A binder for this target, the Ycf83 protein from Cyanidiaceae, has to satisfy two different surfaces at once. One is a helix that shows both greasy and polar side chains. The other is a β-strand, where a partner strand can pair backbone to backbone while its side chains meet a mixture of hydrophobic, aromatic and charged neighbors. The binder explored here is a 64-residue miniprotein that brings a helix, a loop and a strand to the site.

The complexes, and the verdicts on how well each design should bind, all come from computation; nothing here was measured in a laboratory.

Target sequence: MKLLHTIEEIVYLEHTDAAGVMYFATLVNFAHHAFESFFAKQGFALSYLIQRSSLPLVHLHAEYYSTCYLGDHLKITLYLQKTTKHTLHFHYRICKHHQLVASVSMIHVCLGQTLPEQLMKIFF

Starting binder sequence: SILRIMEQLDRESLRSDVTNLSVTIYPHGGLTYVIMRYTKDGKRYLAIYVYDGDRLVDTELEEI

Predicted structure:
């Protein structure tokens, strides 16, 4: 897998249930933040790419290994796992300290020549 | 969208009382399928939710 980007997130009260346990959808949202942050680093707002229908998300898989709690510091690492003629497969590792607490995989369709050349060179 | 459906599912059930959770979400045939596998009270479950846009139209829960 090719390492593309890393971000850090902090689990705040809004991300947790009454027991201080992080909602499982929050981890997926944090993975998507890493994806958006990567495009921003390359000079592209994701809103621009969505408006052009460049990378529709067609498959999500998440596995949850350990509970995350209010106040946890998480490191989210984005990898390019695989490319095909029409798809990009992204993989996310979510770590608390050095322990893997969740993984997320997202498959996007790449519709024709709708991506900027800079991004095409990174992915293909 | 897949991400919006994921957020809606958080409100309904799976907070701190499940372990070994996996979630798969994908579109098929104009619908969106959510497949969840988890452990609760020592038993393993398969839960399927079917959405038409943002509207839940079918569910299935099965011990596996």
């Amino acid at each position: 897998m090719k390492l593309l980007h890393t971000i850090e997130e902090i689990v705040y009260l809004e991300h947790t249930d009454a027991a201080g346990v992080m909602y499982f959808a929050t981890l997926v949202n944090f993975a998507h933040h890493a994806f958006e942050s990567f495009f921003a680093k390359q000079g592209f707002a994701l809103s621009y790419l969505i408006q052009r229908s460049s990378l529709p998300l067609v498959h999500l898989h998440a596995e949850y290994y350990s509970t995350c709690y209010l106040g946890d510091h998480l490191k989210i690492t984005l990898y390019l796992q695989k490319t095909t003629k029409h798809t990009l497969h992204f993989h996310y590792r979510i770590c608390k300290h050095h322990q893997l607490v969740a993984s997320v995989s997202m498959i996007h369709v790449c519709l024709g020549q709708t991506l900027p050349e800079q991004l095409m060179k990174i992915f293909f | 969208s897949i991400l919006r459906i994921m957020e809606q599912l958080d409100r309904e059930s799976l907070r701190s009382d499940v372990t070994n959770l996996s979630v798969t979400i994908y579109p098929h045939g104009g619908l969106t399928y959510v497949i969840m596998r988890y452990t609760k009270d020592g038993k393993r479950y398969l839960a399927i939710y079917v959405y038409d846009g943002d509207r839940l139209v079918d569910t299935e829960l099965e011990e596996i």

In the starting model, the binder's first helix places I2, L3 and M6 against hydrophobic parts of the target, including L57, V58, F24 and V28. Binder E7 hydrogen-bonds to target N29, and the side chain of binder D10 hydrogen-bonds to the backbone of target F24 and A25. The binder loop adds L14 and L21 against target F24. Next, the binder's first strand pairs with the target strand: L21, V23 and I25 match the backbones of Y64, A62 and L60. Binder T24 reaches target H61, while Y26 and P27 cover H59 and V58. Each round below makes one or more replacements in the running best, which at first is this starting design.

Round 1 tests P27R, on the binder's first strand. The model sees no real difference, so the running best stays as it is. P27 rests against target V58, whereas R27 has only slight contact there. Elsewhere, binder R15 gains a hydrogen bond to the backbone of target M22 and contact with F24. Those gains may offset the poorer match between a charged side chain and hydrophobic V58.

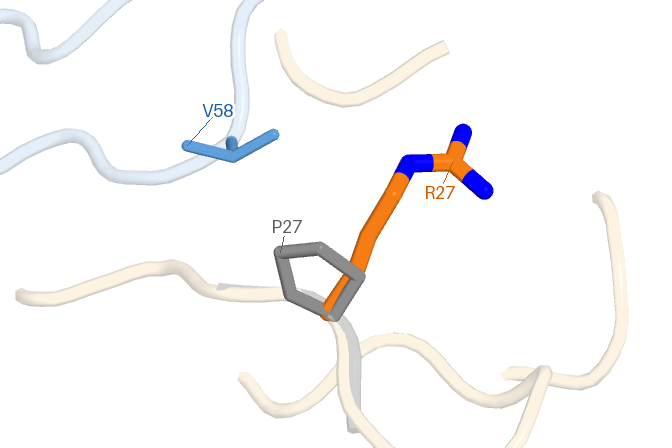
P27R beside target V58, with the old side chain in gray, the new one in orange and the target residue in blue. Dashes in these pictures mark polar contacts in a single prediction; only those that persist from model to model count as bonds in the text.

Round 2 combines D10E + L14G + S22V. The predicted effect is neutral, and the running best is kept. Before the change, D10 holds the F24–A25 backbone, L14 covers F24, and S22 lies at the edge of H61, A62 and E63. Afterwards the binder sits differently on the target and none of the three new residues keeps a lasting contact. The contacts don't explain why the ranking holds, and the three effects can't be separated.

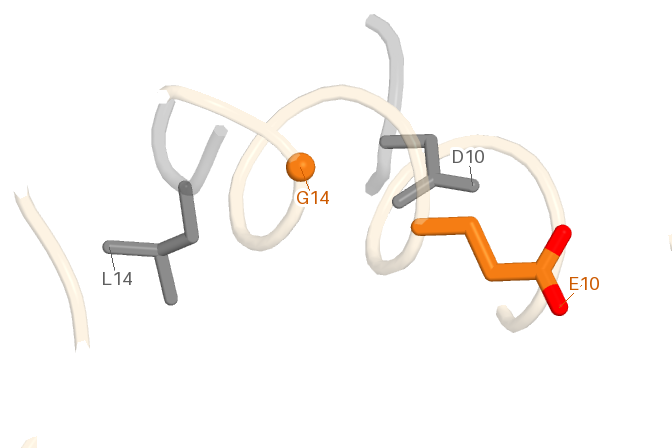
D10E and L14G, with the old binder laid onto the new pose; no target residue is close enough to be drawn.

Round 3 makes one replacement, D10L, on the helix. By the model it is about as likely to bind as the running best, which remains in place. D10 touches target Y23, F24 and A25 and hydrogen-bonds to the backbone of the last two. Leucine's side chain cannot form such bonds, and in the new model the binder has shifted, leaving L10 without a stable partner. Why this costs nothing in the ranking is not evident from the contacts.

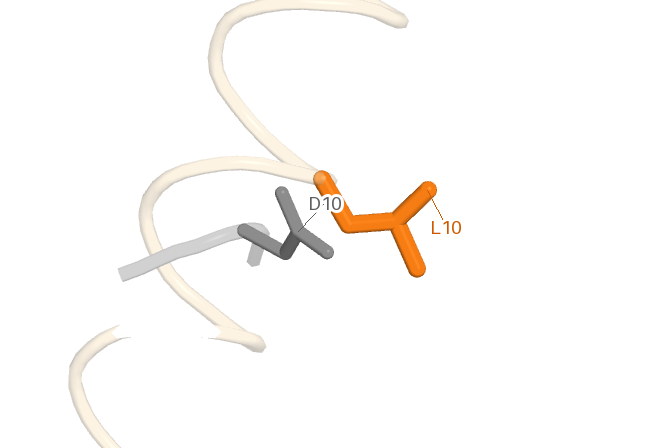
D10L, with the old binder laid onto the new pose; no target residue is close enough to be drawn.

Round 4 turns to the strand with Y26W. The replacement underperforms in silico, and the running best is unchanged. Y26 lies against target H59; with W26 the model no longer settles on a trustworthy arrangement, so no new contacts can be read. Both side chains are aromatic, so the greater bulk of tryptophan is a possible reason.

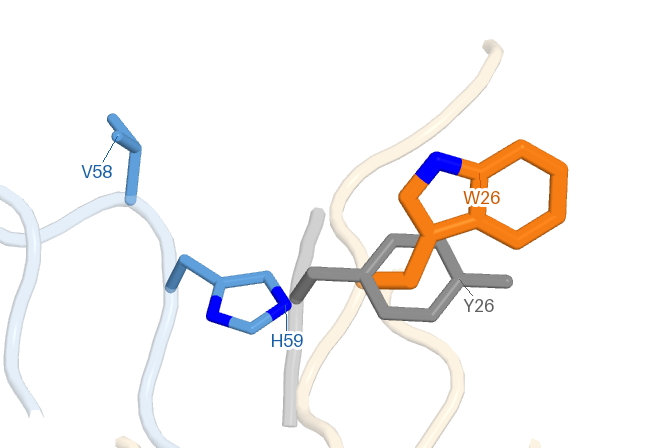
Y26W near target V58 and H59, with the variant laid onto the earlier design's pose.

Round 5 joins I2L + M6L + L21V, all exchanges of one hydrophobic residue for another. The calculation disfavors the set, and the running best carries on. I2 covers target L57, V58 and L60; M6 covers F24, A25 and V28; L21 touches F24 and Y64 while its backbone pairs with Y64. The variant's placement is too uncertain to show what replaces these contacts. Hydrophobicity is retained throughout, so side-chain shape may matter, but no single replacement can be blamed.

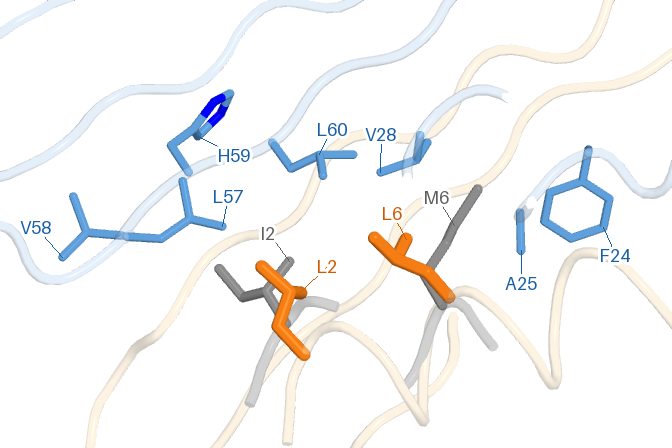
I2L and M6L near target F24, A25, V28, L57, V58, H59 and L60, with the variant laid onto the earlier design's pose.

Round 6 examines the second binder strand with M36F. The predicted effect is negative, so the running best stays. M36 reaches target F24 in the starting model, but the placement of F36 can't be trusted. Phenylalanine is also hydrophobic, yet it is bulkier and more rigid than methionine, which may make it harder to accommodate.

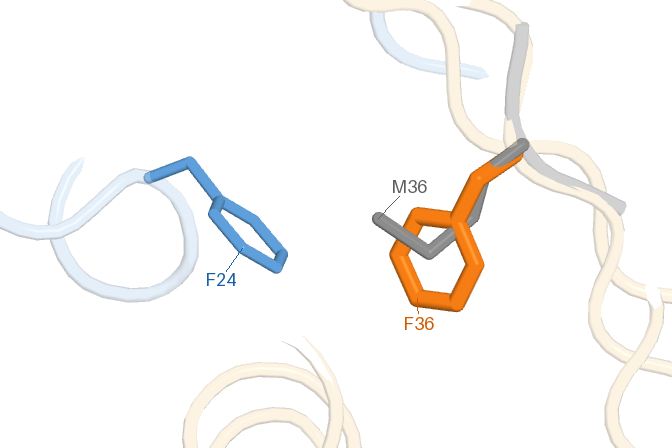
M36F near target F24, with the variant laid onto the earlier design's pose.

Round 7 returns to the first strand with P27E. This variant is less likely to bind, by the model, and is not carried forward. P27 sits against hydrophobic V58 on the target; the model gives no dependable position for E27. Glutamate brings a negative charge to this neighbor and has a shorter chain than the arginine of P27R, which may be why it is tolerated less well.

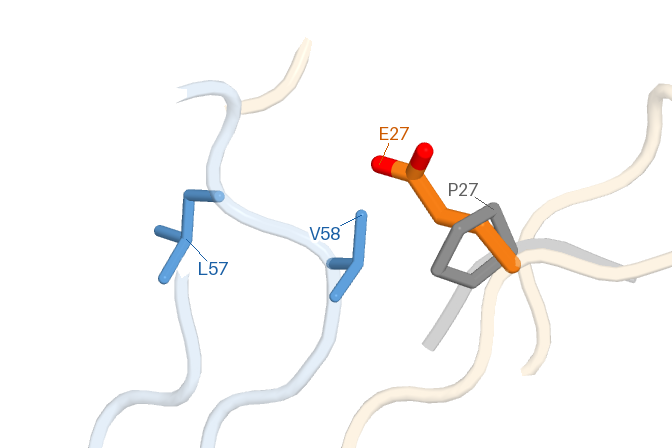
P27E near target L57 and V58, with the variant laid onto the earlier design's pose.

Round 8 brings together M6Q + L14I + Y26F. In silico it neither outperforms nor underperforms the running best, which is retained. M6 originally covers F24, A25 and V28, L14 covers F24, and Y26 meets H59. The binder then adopts another position: Q6 and I14 lose lasting contact with the target, while F26 finds P56 and L111. That new hydrophobic contact may compensate in part, but the mixture hides what each replacement does.

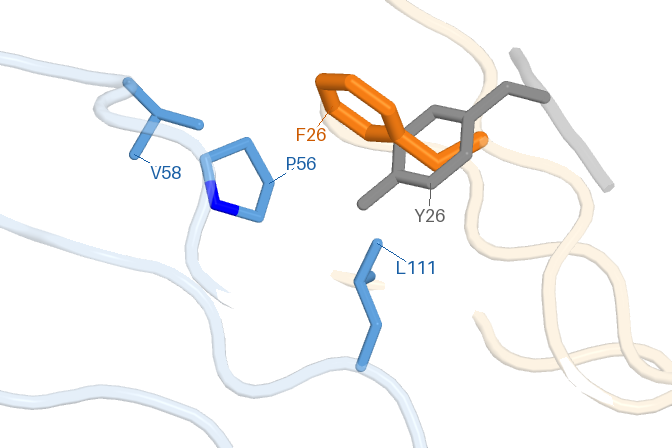
Y26F near target P56, V58 and L111, with the old binder laid onto the new pose.

Round 9 tries Y26R at the same strand position. It is favored by the calculation and becomes the running best. The tyrosine's contact with target H59 gives way to only light contact between R26 and V58 and H59. Meanwhile, the backbone of binder V23 gains a hydrogen bond to target H61. That bond may contribute to the predicted gain, since the arginine's own contacts are too slight to account for it.

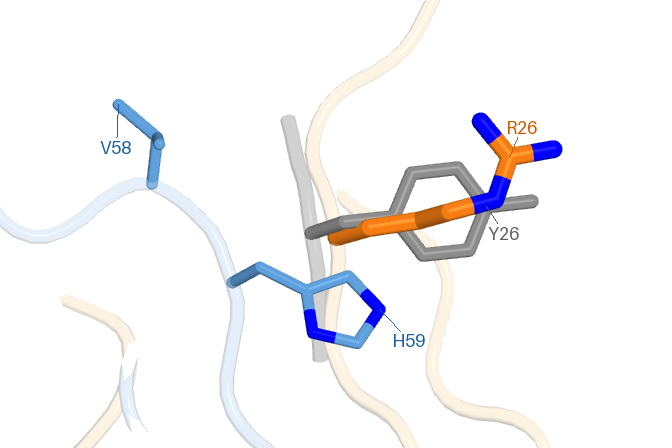
Y26R near target V58 and H59.

Round 10 makes the replacement M36L in this new background. The calculation treats the two designs as equals, and the running best is not replaced. With R26 present, M36 no longer has a settled contact with the target, and neither does L36. Leucine is hydrophobic and not much different in size from methionine, which fits the neutral result.

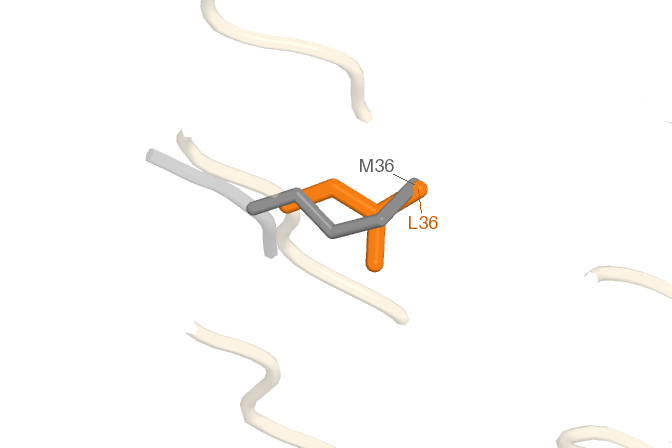
M36L on the binder's second strand; no target residue is close enough to be drawn.

Round 11 combines D10E + R15K + V23A. The predicted effect is strongly negative, and the running best is kept. D10 contacts Y23, F24 and A25 and hydrogen-bonds to the F24 and A25 backbone; R15 has no lasting target contact at this stage; V23 pairs with the backbone of A62 and also bonds to H61 through its own backbone. The variant yields no reliable placement. Alanine's smaller side chain might weaken the strand position, but the joint test can't assign the loss.

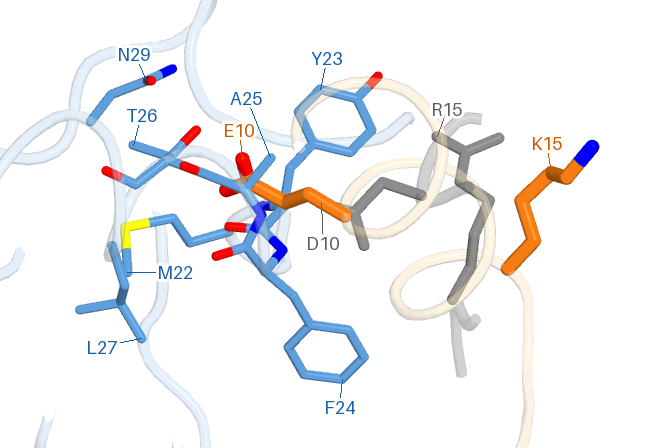
D10E and R15K near target M22, Y23, F24, A25, T26, L27 and N29, with the variant laid onto the earlier design's pose.

Round 12 moves to the binder's fourth strand with D58S. It outperforms the previous design in silico by a large margin and becomes the running best. Neither D58 nor S58 has a lasting contact with the target, so the interface contacts don't explain the jump. The replacement does remove a negative charge, and an indirect effect of that is possible, though unproven.

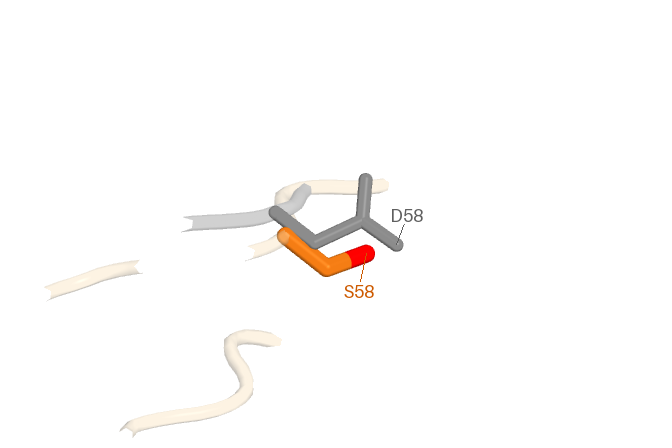
D58S on the binder's fourth strand; no target residue is close enough to be drawn.

Round 13 tests L3E + V18M + N20E together. By the model this combination is far less likely to bind, and it is set aside. L3 lies against target H32 and L57, V18 against F24, and N20 lightly meets Y64 and Y65. In the variant the binder is displaced, and all three new side chains lack stable contacts. Putting a charge where L3 met hydrophobic L57 may hurt, but the other two replacements could share the loss.

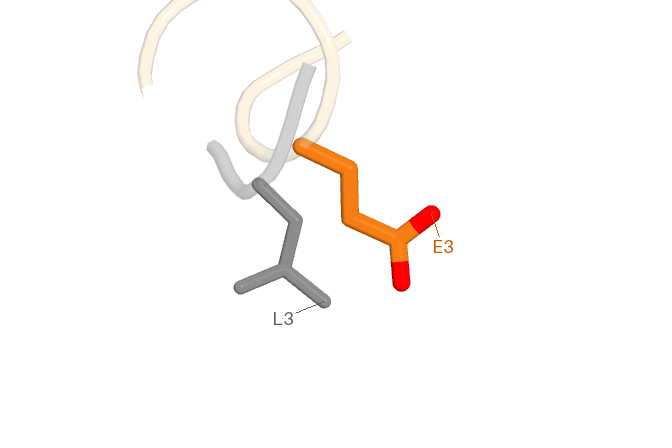
L3E, with the old binder laid onto the new pose; no target residue is close enough to be drawn.

Round 14 revisits the strand with R26H. The calculation disfavors it heavily, so R26 stays in the running best. By now R26 rests against target H59; H26 hydrogen-bonds to that same residue. Yet binder L14 and V18 lose their contact with F24, and S16 loses V21. One added polar contact probably does not make up for the weakened loop.

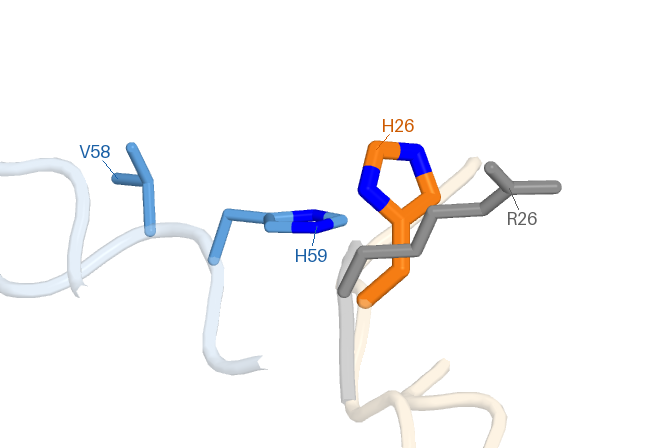
R26H near target V58 and H59.

Round 15 isolates D10E. Its predicted effect is negligible, and the running best remains. D10 touches Y23, F24 and A25 and hydrogen-bonds to the backbone of F24 and A25. E10 keeps Y23 and A25 but loses those hydrogen bonds. Binder V23 gains contact with F24 as V18 gives it up. The two acids share a negative charge, and the exchange of contacts around them may roughly balance.

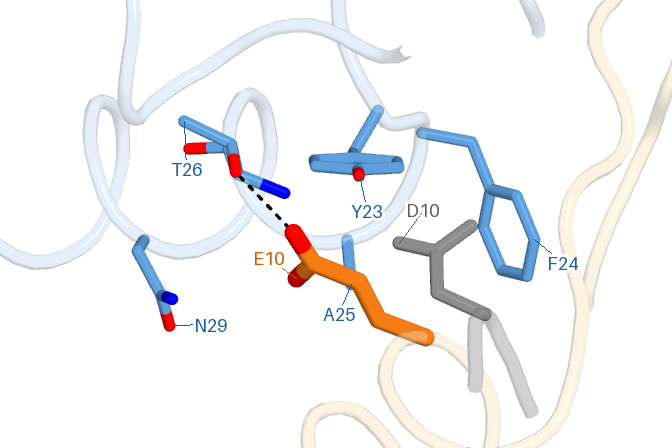
D10E near target Y23, F24, A25, T26 and N29.

Round 16 makes the single loop replacement R15Q. The model ranks it level with the running best, which does not change. Both R15 and Q15 only graze target F24. With so little contact on either side, losing the positive charge appears to matter little here.

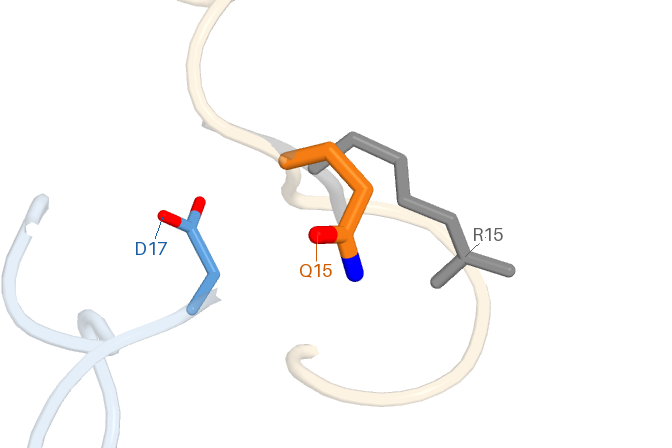
R15Q near target D17.

Round 17 places a larger hydrophobic residue at the start of the first strand, S22I. The predicted effect is positive, and this design becomes the running best. S22 has only marginal contact with H61, A62 and E63, while I22 lies firmly against E63. V23 also gains side-chain contact with A62, though its backbone loses the hydrogen bond to H61. The larger side chain's added contact may outweigh that loss.

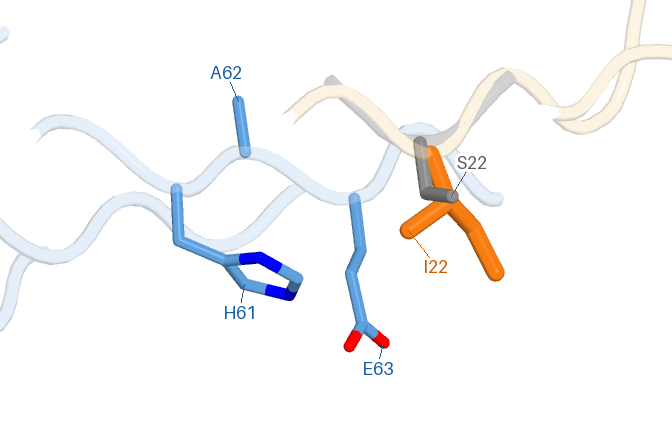
S22I near target H61, A62 and E63.

Round 18 combines T19V + N20V + V23L. It underperforms badly in silico, leaving the running best in place. T19 has no lasting target contact, N20 lightly meets Y64 and Y65, and V23 both pairs with the A62 backbone and touches its side chain. The variant shifts on the target, and none of the new residues holds a stable contact. Leucine's extra bulk at position 23 may disturb the pairing, but the loop replacements are not ruled out.

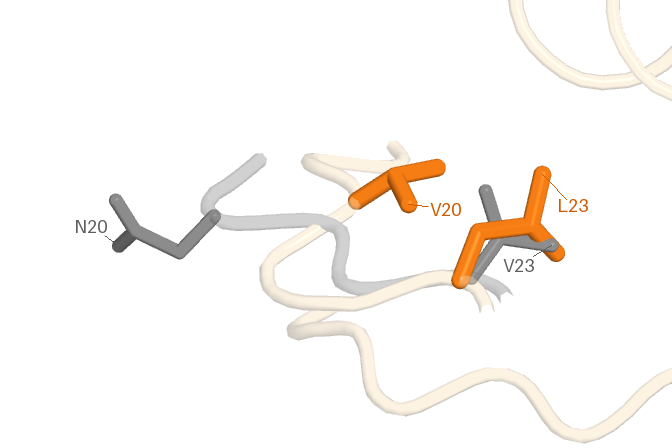
V23L and N20V, with the old binder laid onto the new pose; no target residue is close enough to be drawn.

Round 19 joins D10E + S13I + R15Q. The calculation favors the combination, which becomes the running best. E10 stays against Y23 and F24 and, like D10, hydrogen-bonds to the backbone of F24 and A25. Neither S13 nor I13 has a lasting target contact, and position 15 still only skims F24. D10E and R15Q were each neutral alone, before S22I was present, so S13I or the combination may be responsible; the contacts don't decide.

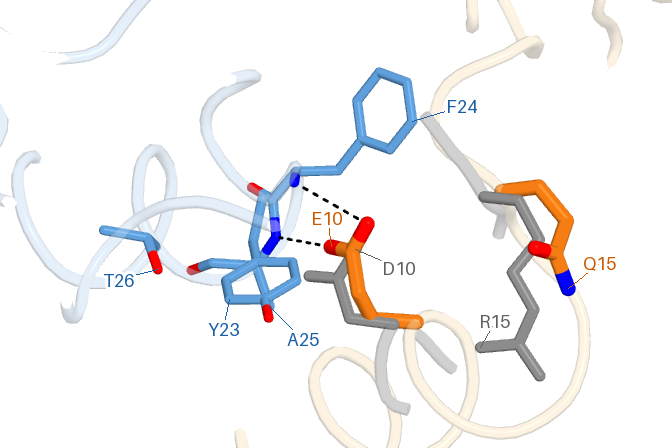
D10E and R15Q near target Y23, F24, A25 and T26.

This is the best design overall, and the model ranks it far above the start. It carries D10E, S13I, R15Q, S22I, Y26R and D58S.

Final binder sequence: SILRIMEQLEREILQSDVTNLIVTIRPHGGLTYVIMRYTKDGKRYLAIYVYDGDRLVSTELEEI

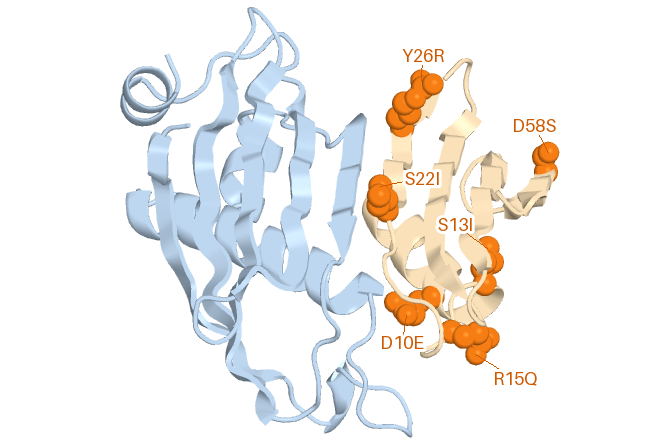
The whole final complex, with the target in pale blue, the binder in pale orange and the side chains that differ from the start as orange spheres.

What the predictions favor is a binder that serves both surfaces. On its helix, I2, L3 and M6 supply hydrophobic cover for target L57, V58, L60, F24, A25 and V28, with L3 also meeting H32. Binder E7 offers a polar partner to N29. An acid at position 10 can hold the F24–A25 backbone, although even leucine there ranked evenly in a shifted pose. In the loop, hydrophobic L14, V18 and L21 gather around F24, while S16 meets D17 and V21 of the target.

Along the binder's first strand, the backbones of L21, V23 and I25 pair with Y64, A62 and L60. T24 serves H59 and H61, and valine is the safest choice at 23, though both alternatives were tested only in company. A larger hydrophobic residue at 22 is favored beside E63, and arginine at 26 beside H59. Tryptophan and histidine at 26 are best avoided. Proline or arginine is tolerated at 27 near V58, but glutamate is disfavored.

Positions outside direct contact deserve attention too: serine at 58 brings a large predicted gain that the interface doesn't explain. Position 36 accepts leucine but not phenylalanine, each tested in a different background. Finally, be wary of changing several contact residues at once. Such sets often displaced the binder or left its placement uncertain, and they seldom reveal which replacement mattered.